The target is the FAD assembly factor SdhE from a Gammaproteobacteria bacterium.

Target sequence: MSEPTYSVEKLRWRCRRGMLELDVLFQHYLSEHYPADDSADQQRFCDLLDEQDPVLQRWLLQGVEHPDPDFRPLISRIRSAY

Starting antibody Fv, with heavy (HC) and light (LC) chains each numbered sequentially: VH: EVQLVESGGGLVQPGGSLRLSCAASGFSLEDQALHWVRQAPGKGLEWVGWIFAEDGDTDYADSVKGRFTISADTSKNTAYLQMNSLRAEDTAVYYCARFDYPDYYWGQGTLVTVSS VL: DIQMTQSPSSLSASVGDRVTITCRASQDNVYPHAWYQQKPGKAPKLLIYSASSLASGVPSRFSGSGSGTDFTLTISSLQPEDFATYYCQQDRPGPWTFGQGTKVEIK

Structure prediction before any mutation:
Amino acid sequence: MSEPTYSVEKLRWRCRRGMLELDVLFQHYLSEHYPADDSADQQRFCDLLDEQDPVLQRWLLQGVEHPDPDFRPLISRIRSAY
Amino acid sequence: EVQLVESGGGLVQPGGSLRLSCAASGFSLEDQALHWVRQAPGKGLEWVGWIFAEDGDTDYADSVKGRFTISADTSKNTAYLQMNSLRAEDTAVYYCARFDYPDYYWGQGTLVTVSS
Amino acid sequence: DIQMTQSPSSLSASVGDRVTITCRASQDNVYPHAWYQQKPGKAPKLLIYSASSLASGVPSRFSGSGSGTDFTLTISSLQPEDFATYYCQQDRPGPWTFGQGTKVEIK
Repeated sequence: MSEPTYSVEKLRWRCRRGMLELDVLFQHYLSEHYPADDSADQQRFCDLLDEQDPVLQRWLLQGVEHPDPDFRPLISRIRSAY
Repeated sequence: EVQLVESGGGLVQPGGSLRLSCAASGFSLEDQALHWVRQAPGKGLEWVGWIFAEDGDTDYADSVKGRFTISADTSKNTAYLQMNSLRAEDTAVYYCARFDYPDYYWGQGTLVTVSS
Repeated sequence: DIQMTQSPSSLSASVGDRVTITCRASQDNVYPHAWYQQKPGKAPKLLIYSASSLASGVPSRFSGSGSGTDFTLTISSLQPEDFATYYCQQDRPGPWTFGQGTKVEIK
């Protein structure tokens, strides 16, 4: 797997959504889990950040399951900060 | 101390071109998004575009897309706004700004006048 | 894109008056809002970020509130140095959207 789409610096910038609850989850995941995730999950995180905030709120804050099973372990790790 | 200094403004005829510079100090441009915002005389603020200098990613307002190009030279810690096909409505003070919540920094602006 | 509509476009008030400026987003906006003060010939100055947080060095007579589509800047007791134009902004890291501005004139 090649390098993820975004550098860590770009990810830090993209994780800032301006909504406190999302920002806390993304910052915690980026600092505590992202460096140790495999390249496939790192790329999935890059892809996740391209979604609109209402969609992310459903998956990360409101308990709605992501339709792709491959994303579900990643989303679980992101939620664990909250 | 974080500073942003714009330069390169002046008088230009319609259809002409001009390049503005935004010299940054006190932070590395490479790991920040940099914005251009303009203000026509007596009017409000209008976002022009941004660049993320590390990967060259950009976005533009519809009013300038295709005519303006934002670029950066990270070795000089400087961003540029290349303005082509200038119109009278492009007359404004042009600011560069760094937005990195909760930190907001603006330059002092450089005036571009597009007039015959 | 989210449109930000400020009201009123201008106002005149006396020193000591309470001044309220409103900003309406065209759709429910989950991003925080910022408020700026701009005096003639100067760059904008941040007053309020995250809808209600006071920026460093800003006098406590300024306050912000609101959520969803409706946001308010209040100056509790207008001072002579508060003569300026005020802008609201959608404060996301990507494309910025500004209100059209409110000019505050001292009577």

Every structure and every effect on binding described here is predicted by computation, not measured.

## Step 1: HC 55 and 99, LC 31 and 91

The swaps are HC D55->S, HC F99->Y, LC Y31->I and LC D91->E. In the starting design, HC D55 forms a salt bridge with target K10 and LC Y31 rests against target R17, while HC F99 and LC D91 only graze target R16.

Predicted affinity decreases, and the starting design stays. The variant has no reliable pose, so its contacts are unknown. Serine cannot supply the negative charge that paired with K10, which may contribute, but any of the four swaps could be responsible.

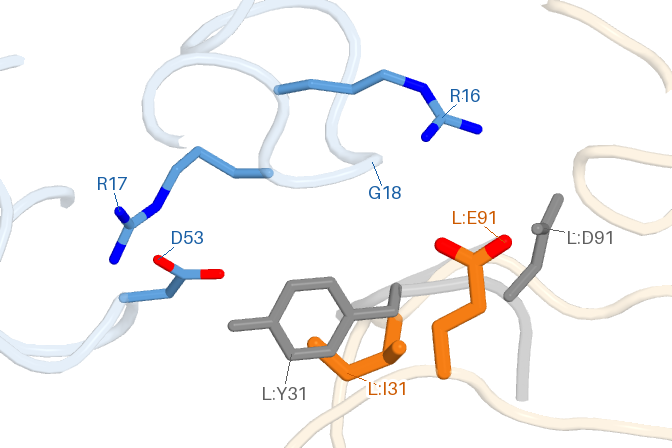
LC Y31->I and LC D91->E are overlaid on the earlier pose near target R16, R17, G18 and D53, with old side chains in gray, new ones in orange and target residues in blue. The close-ups each come from a single predicted structure, whose polar contacts are dashed; the text counts only contacts that most of the models share.

## Step 2: HC 99 and LC 29

HC F99->D replaces the CDR-H3 ring that grazes target R16. It comes with LC N29->G, at a CDR-L1 position with no steady target contact.

This variant is superior by the score, and both swaps carry forward. HC D99 makes a salt bridge with target R16, and both hydrogen-bonds to and lies against target W13. LC G29 just reaches target M19, and HC D57 now packs against target K10. The aspartate is the likelier source of the gain, since one carboxylate can serve both an arginine's charge and a tryptophan's ring NH, though it is not tested alone.

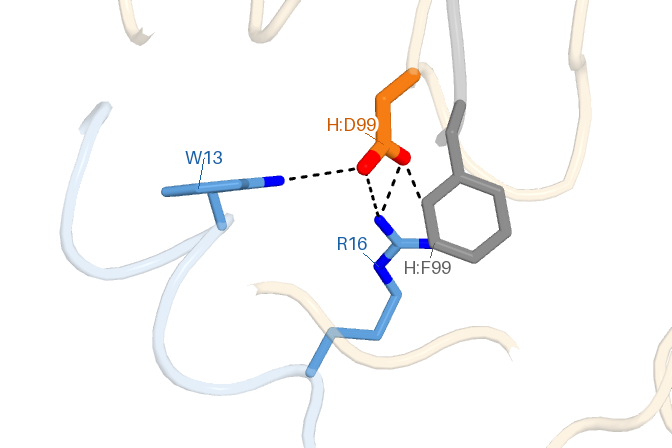
HC F99->D is shown with target W13 and R16.

## Step 3: HC 31 and LC 93

Next come HC D31->F in CDR-H1 and LC P93->N in CDR-L3. The aspartate lightly touches target E9, and the proline sits against target W13 and R16.

Predicted affinity increases, making this the best design so far. HC F31 packs against E9. LC N93 contacts target R14 and R16 and forms a backbone-to-backbone hydrogen bond with R16. LC Y31 gains contact with target L20, while HC F52 loses its packing on E9, HC D57 on K10 and LC P32 on G18. Both swaps plausibly help: one removes a negative charge beside a glutamate, and the other replaces a rigid proline with a residue able to donate hydrogen bonds.

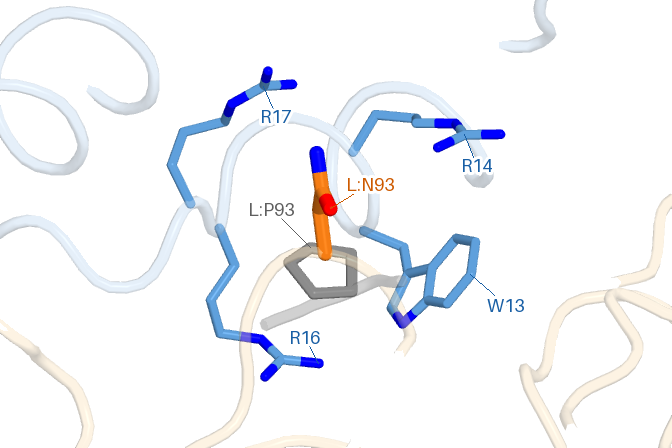
LC P93->N is shown among target W13, R14, R16 and R17.

## Step 4: HC 52, 102 and 104, LC 95

This step combines HC F52->W, HC P102->T, HC Y104->D and LC P95->I. HC F52, in CDR-H2, lies against target K10 and W13, and HC Y104 hydrogen-bonds to target R16. Neither proline has a steady contact.

The score rates the combination superior, and all four swaps are kept. HC W52 spans target E9, K10 and W13, while the other three new residues stay off the target. LC P32 regains target G18, and HC E54 no longer sits close to the like-charged E9. Against this, the Y104 hydrogen bond is gone, as are LC N93's packing on R14 and its backbone bond to R16. The larger ring probably covers the target helix better, although its share of the gain is not isolated.

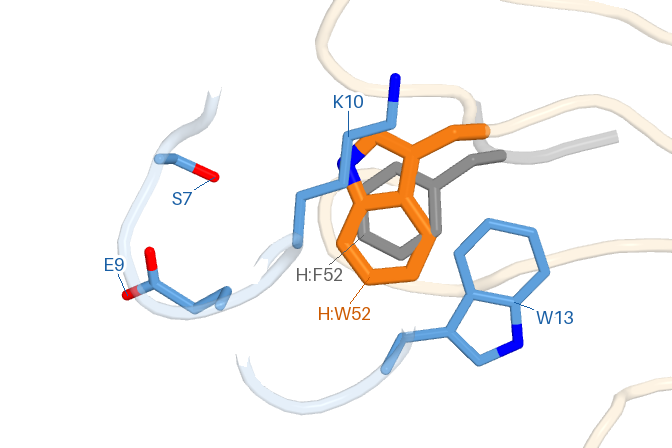
HC F52->W is shown beside target S7, E9, K10 and W13.

## Step 5: HC 55 and 101

HC D55->E lengthens the acid that packs and pairs with target K10. HC Y101->R replaces the CDR-H3 tyrosine lying against target R16.

Predicted affinity decreases sharply, so the step 4 design stands. No dependable pose emerges. An arginine next to R16 could be repelled, but other replacements at these positions may matter for different reasons, and this pair cannot separate charge from fit.

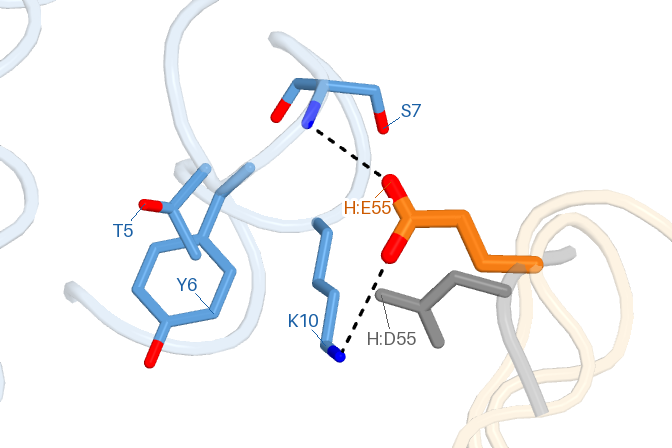
HC D55->E is shown near target T5, Y6, S7 and K10.

## Step 6: HC 31 and 33

Two CDR-H1 residues change, HC F31->M and HC A33->T. The phenylalanine packs against target E9 and the alanine against target W13.

By the score the result is far inferior, and it is dropped. Both new residues keep the same partners. LC P32 gains contact with target R17, and LC Y31 loses a backbone hydrogen bond with target G18. These shifts do not readily explain so large a loss. A branched threonine may crowd W13, or methionine may cover E9 less well than a flat ring.

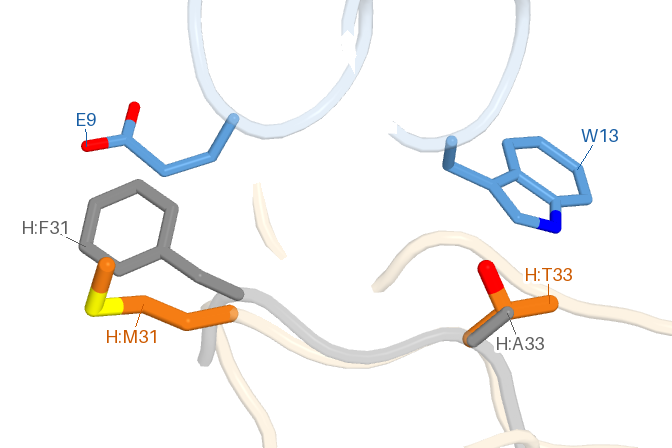
HC F31->M and HC A33->T are shown with target E9 and W13.

## Step 7: HC 52 and 54

The swaps are HC W52->E and HC E54->Q, both in CDR-H2. The tryptophan covers target E9, K10 and W13, and the glutamate hydrogen-bonds to target S7.

A large decrease in predicted affinity follows, and neither swap is kept. The variant cannot be placed with confidence. Glutamate at 52 gives up a broad aromatic surface and would bring negative charge toward E9, a likely cost, though the change at 54 may add to it.

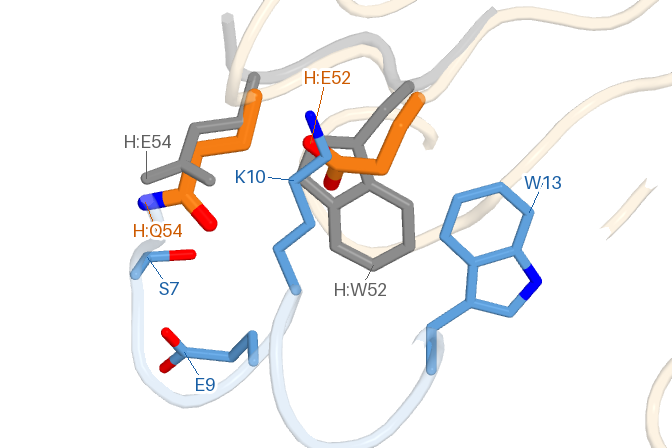
HC W52->E and HC E54->Q are overlaid on the earlier pose beside target S7, E9, K10 and W13.

## Step 8: HC 31, 54, 99 and 101

Here the swaps are HC F31->Y, HC E54->M, HC D99->P and HC Y101->I. F31 touches target E9, E54 bonds to target S7, D99 engages target W13 and R16, and Y101 rests on R16.

The variant is far inferior to the best design so far by the score, and is set aside. Its pose is too uncertain to read. Proline and methionine cannot reproduce the polar bonds of the two acids, and isoleucine offers R16 no ring, so several losses may be adding up.

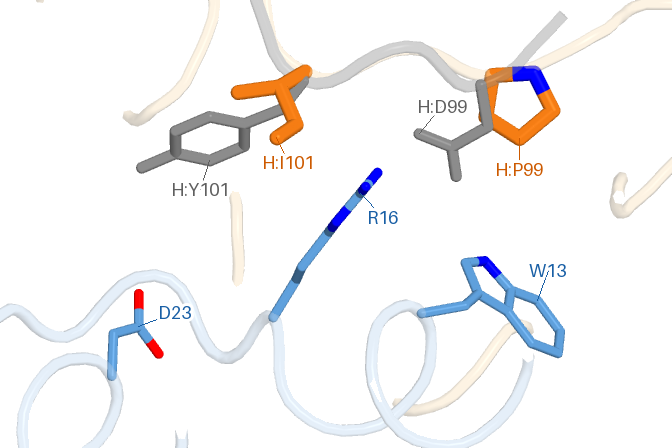
HC D99->P and HC Y101->I are shown near target W13, R16 and D23.

## Step 9: HC 54 and 101, LC 31 and 93

HC E54->R and HC Y101->S are joined by LC Y31->R and LC N93->Y. The HC residues contact target S7 and R16, respectively. LC Y31 has a backbone hydrogen bond with target G18, and LC N93 hydrogen-bonds to target R17.

Predicted affinity decreases, leaving the step 4 design in place. HC R54 has no steady partner, though HC S101 still touches R16. LC R31 packs against target L20 and forms a salt bridge with target E21, and LC Y93 lies against target R17 and D53. Elsewhere, HC D55 stops packing on K10 and LC P32 leaves G18. The new contacts apparently do not make up for the lost hydrogen bonds and packing.

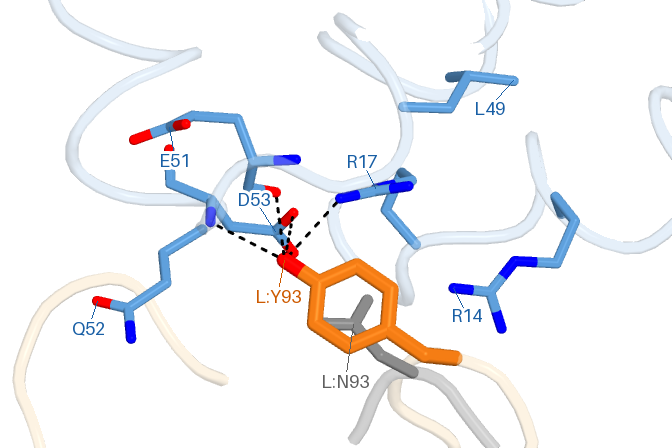
LC N93->Y is shown among target R14, R17, L49, E51, Q52 and D53.

## Step 10: HC 55 and 100

HC D55->V changes the salt-bridge partner of target K10, and HC D100->V changes a CDR-H3 residue with no steady contact.

The score finds this pair inferior, and it is not kept. HC V55 only brushes K10, and HC V100 only brushes target R16. Losing the salt bridge is a likely cost, as is removing two negative charges from a binder facing a largely basic patch.

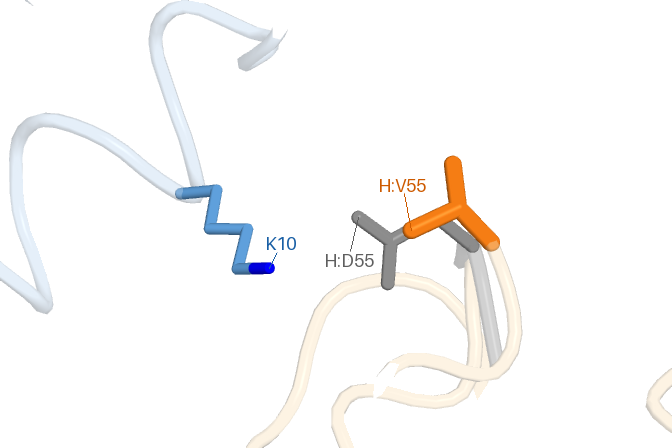
HC D55->V is shown with target K10.

## Step 11: HC 55, 57 and 101, LC 30

The swaps are HC D55->E, HC D57->E, HC Y101->H and LC V30->I. Both aspartates pair with target K10, and HC Y101 lies against target R16. LC V30 packs against target M19 and shares a backbone hydrogen bond with it.

Predicted affinity decreases steeply, and the best design so far is unchanged. Yet both glutamates still pair with K10, HC E57 adds a salt bridge to target R14, and HC H101 packs against and hydrogen-bonds to R16. LC I30 keeps its packing but loses the backbone bond. The contacts leave the size of the drop unexplained. Longer, more flexible acids may pay more to hold the same pairing.

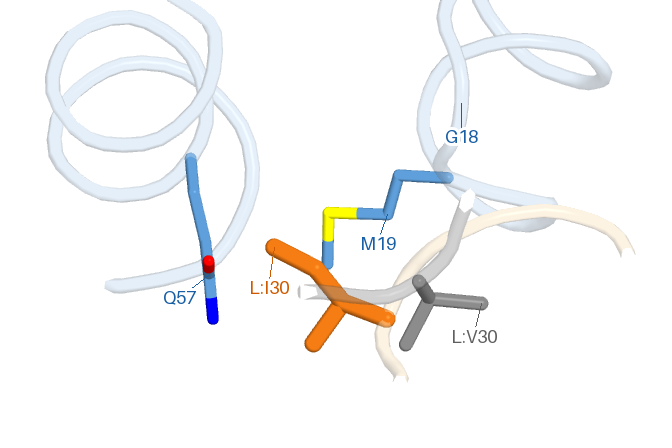
LC V30->I is shown near target G18, M19 and Q57.

## Step 12: HC 55 and 101

HC D55->T and HC Y101->W again replace partners of target K10 and R16, respectively.

This variant is far inferior by the score and is discarded. HC T55 hardly reaches K10, HC W101 still packs against R16, and LC Y31 loses its backbone bond with target G18. The missing salt bridge probably hurts, and the bulkier ring may disturb the neighboring loop contacts.

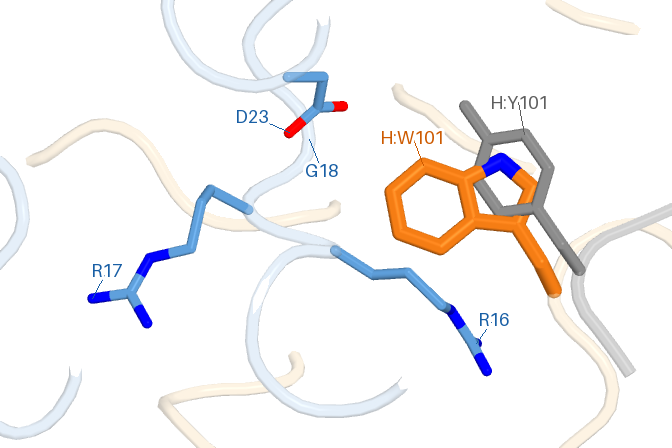
HC Y101->W is shown with target R16, R17, G18 and D23.

## Step 13: LC 93

LC N93->Q adds one methylene to the amide that hydrogen-bonds to target R17.

Predicted affinity is essentially unchanged, so asparagine stays. LC Q93 keeps the hydrogen bond and also packs against R17. This position seems to accept an amide of either length.

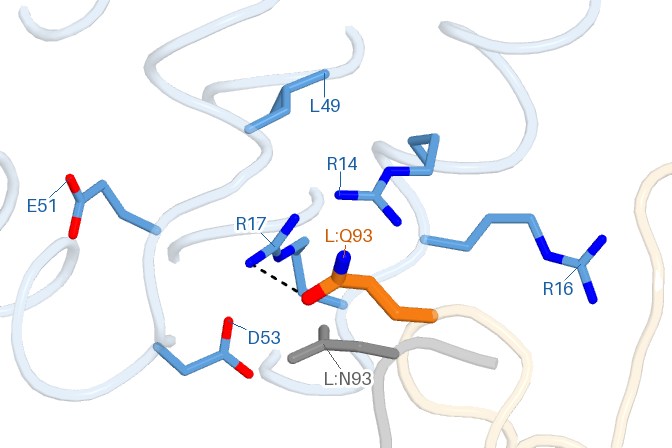
LC N93->Q is shown among target R14, R16, R17, L49, E51 and D53.

## Step 14: LC 92

LC R92->S changes a CDR-L3 arginine that has no steady contact with the target.

Predicted affinity increases, and the variant becomes the best design so far. LC S92 only skims target R17 and D53, but LC Q90 gains a hydrogen bond to the backbone of target G18, and LC N93 now packs against R17. Because the swap is made alone, the gain belongs to it. Removing a bulky positive group near R17 probably lets the loop settle closer.

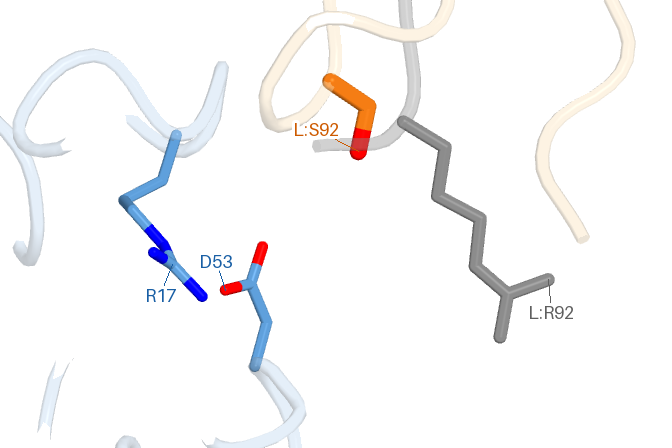
LC R92->S is shown with target R17 and D53.

## Step 15: HC 53 and LC 51

HC A53->G in CDR-H2 comes with LC A51->I in CDR-L2. Neither alanine has a steady target contact.

The score is about level, and the swaps are not adopted. Both new residues remain off the target, which fits the lack of effect, although LC N93 picks up a backbone hydrogen bond with target R16.

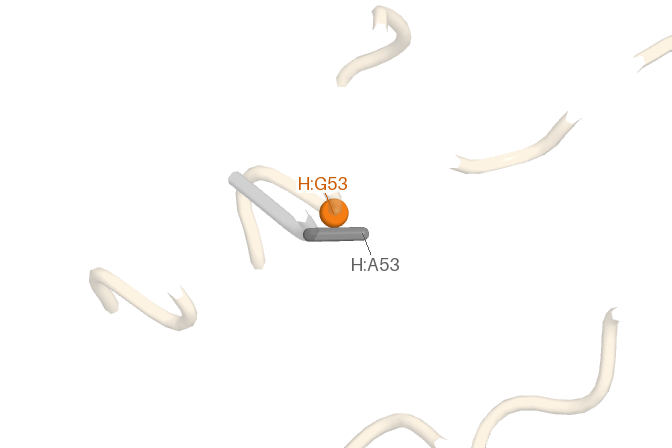
HC A53->G is shown, with no target residue close enough to be drawn.

## The resulting design

The best design overall comes from step 14. It carries HC D31->F, F52->W, F99->D, P102->T and Y104->D, with LC N29->G, R92->S, P93->N and P95->I. Its predicted affinity is far higher than at the start, and the modelled interface is moderately confident.

Final sequences: VH: EVQLVESGGGLVQPGGSLRLSCAASGFSLEFQALHWVRQAPGKGLEWVGWIWAEDGDTDYADSVKGRFTISADTSKNTAYLQMNSLRAEDTAVYYCARDDYTDDYWGQGTLVTVSS VL: DIQMTQSPSSLSASVGDRVTITCRASQDGVYPHAWYQQKPGKAPKLLIYSASSLASGVPSRFSGSGSGTDFTLTISSLQPEDFATYYCQQDSNGIWTFGQGTKVEIK

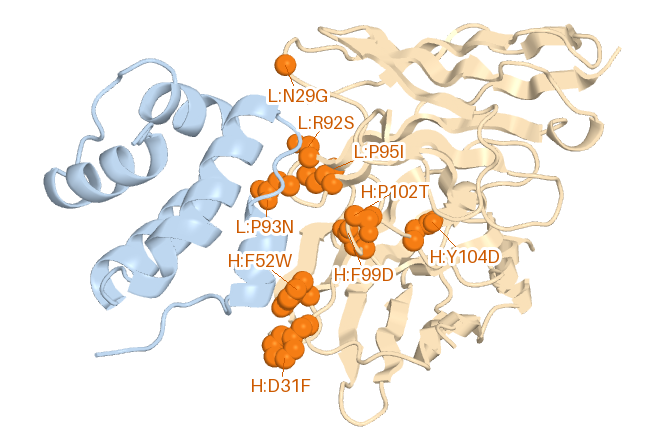
The final complex is shown with the target in pale blue, the binder in pale orange and the side chains that differ from the start as orange spheres.

## What this target wants

On the helix bearing target E9, K10 and W13, the predictions favor aromatic cover: phenylalanine at HC 31 and tryptophan at HC 50 and 52, with a small alanine at HC 33. They favor short acids at HC 55 and 57 for target K10, and glutamate at HC 54 for target S7.

Target R16 is a second anchor, paired with aspartates at HC 99 and LC 91 and flanked by HC Y101 and LC H33. Further along, the favored design offers an amide at LC 93 to target R14 and R17, a small uncharged residue at LC 92, and LC Q90 to the backbone of target G18. LC V30 and Y31 cover target M19, and Y31 also reaches target G18, L20 and D23.

The predictions argue against adding positive charge near this basic patch, placing acids against target E9, or giving up the existing salt bridges. Every variant that replaces HC E54, HC D55, HC Y101 or LC Y31 fares worse, even with similar side chains, though always alongside other swaps. New contacts alone do not ensure higher predicted affinity, while trimming a charged residue that makes no steady contact can raise it.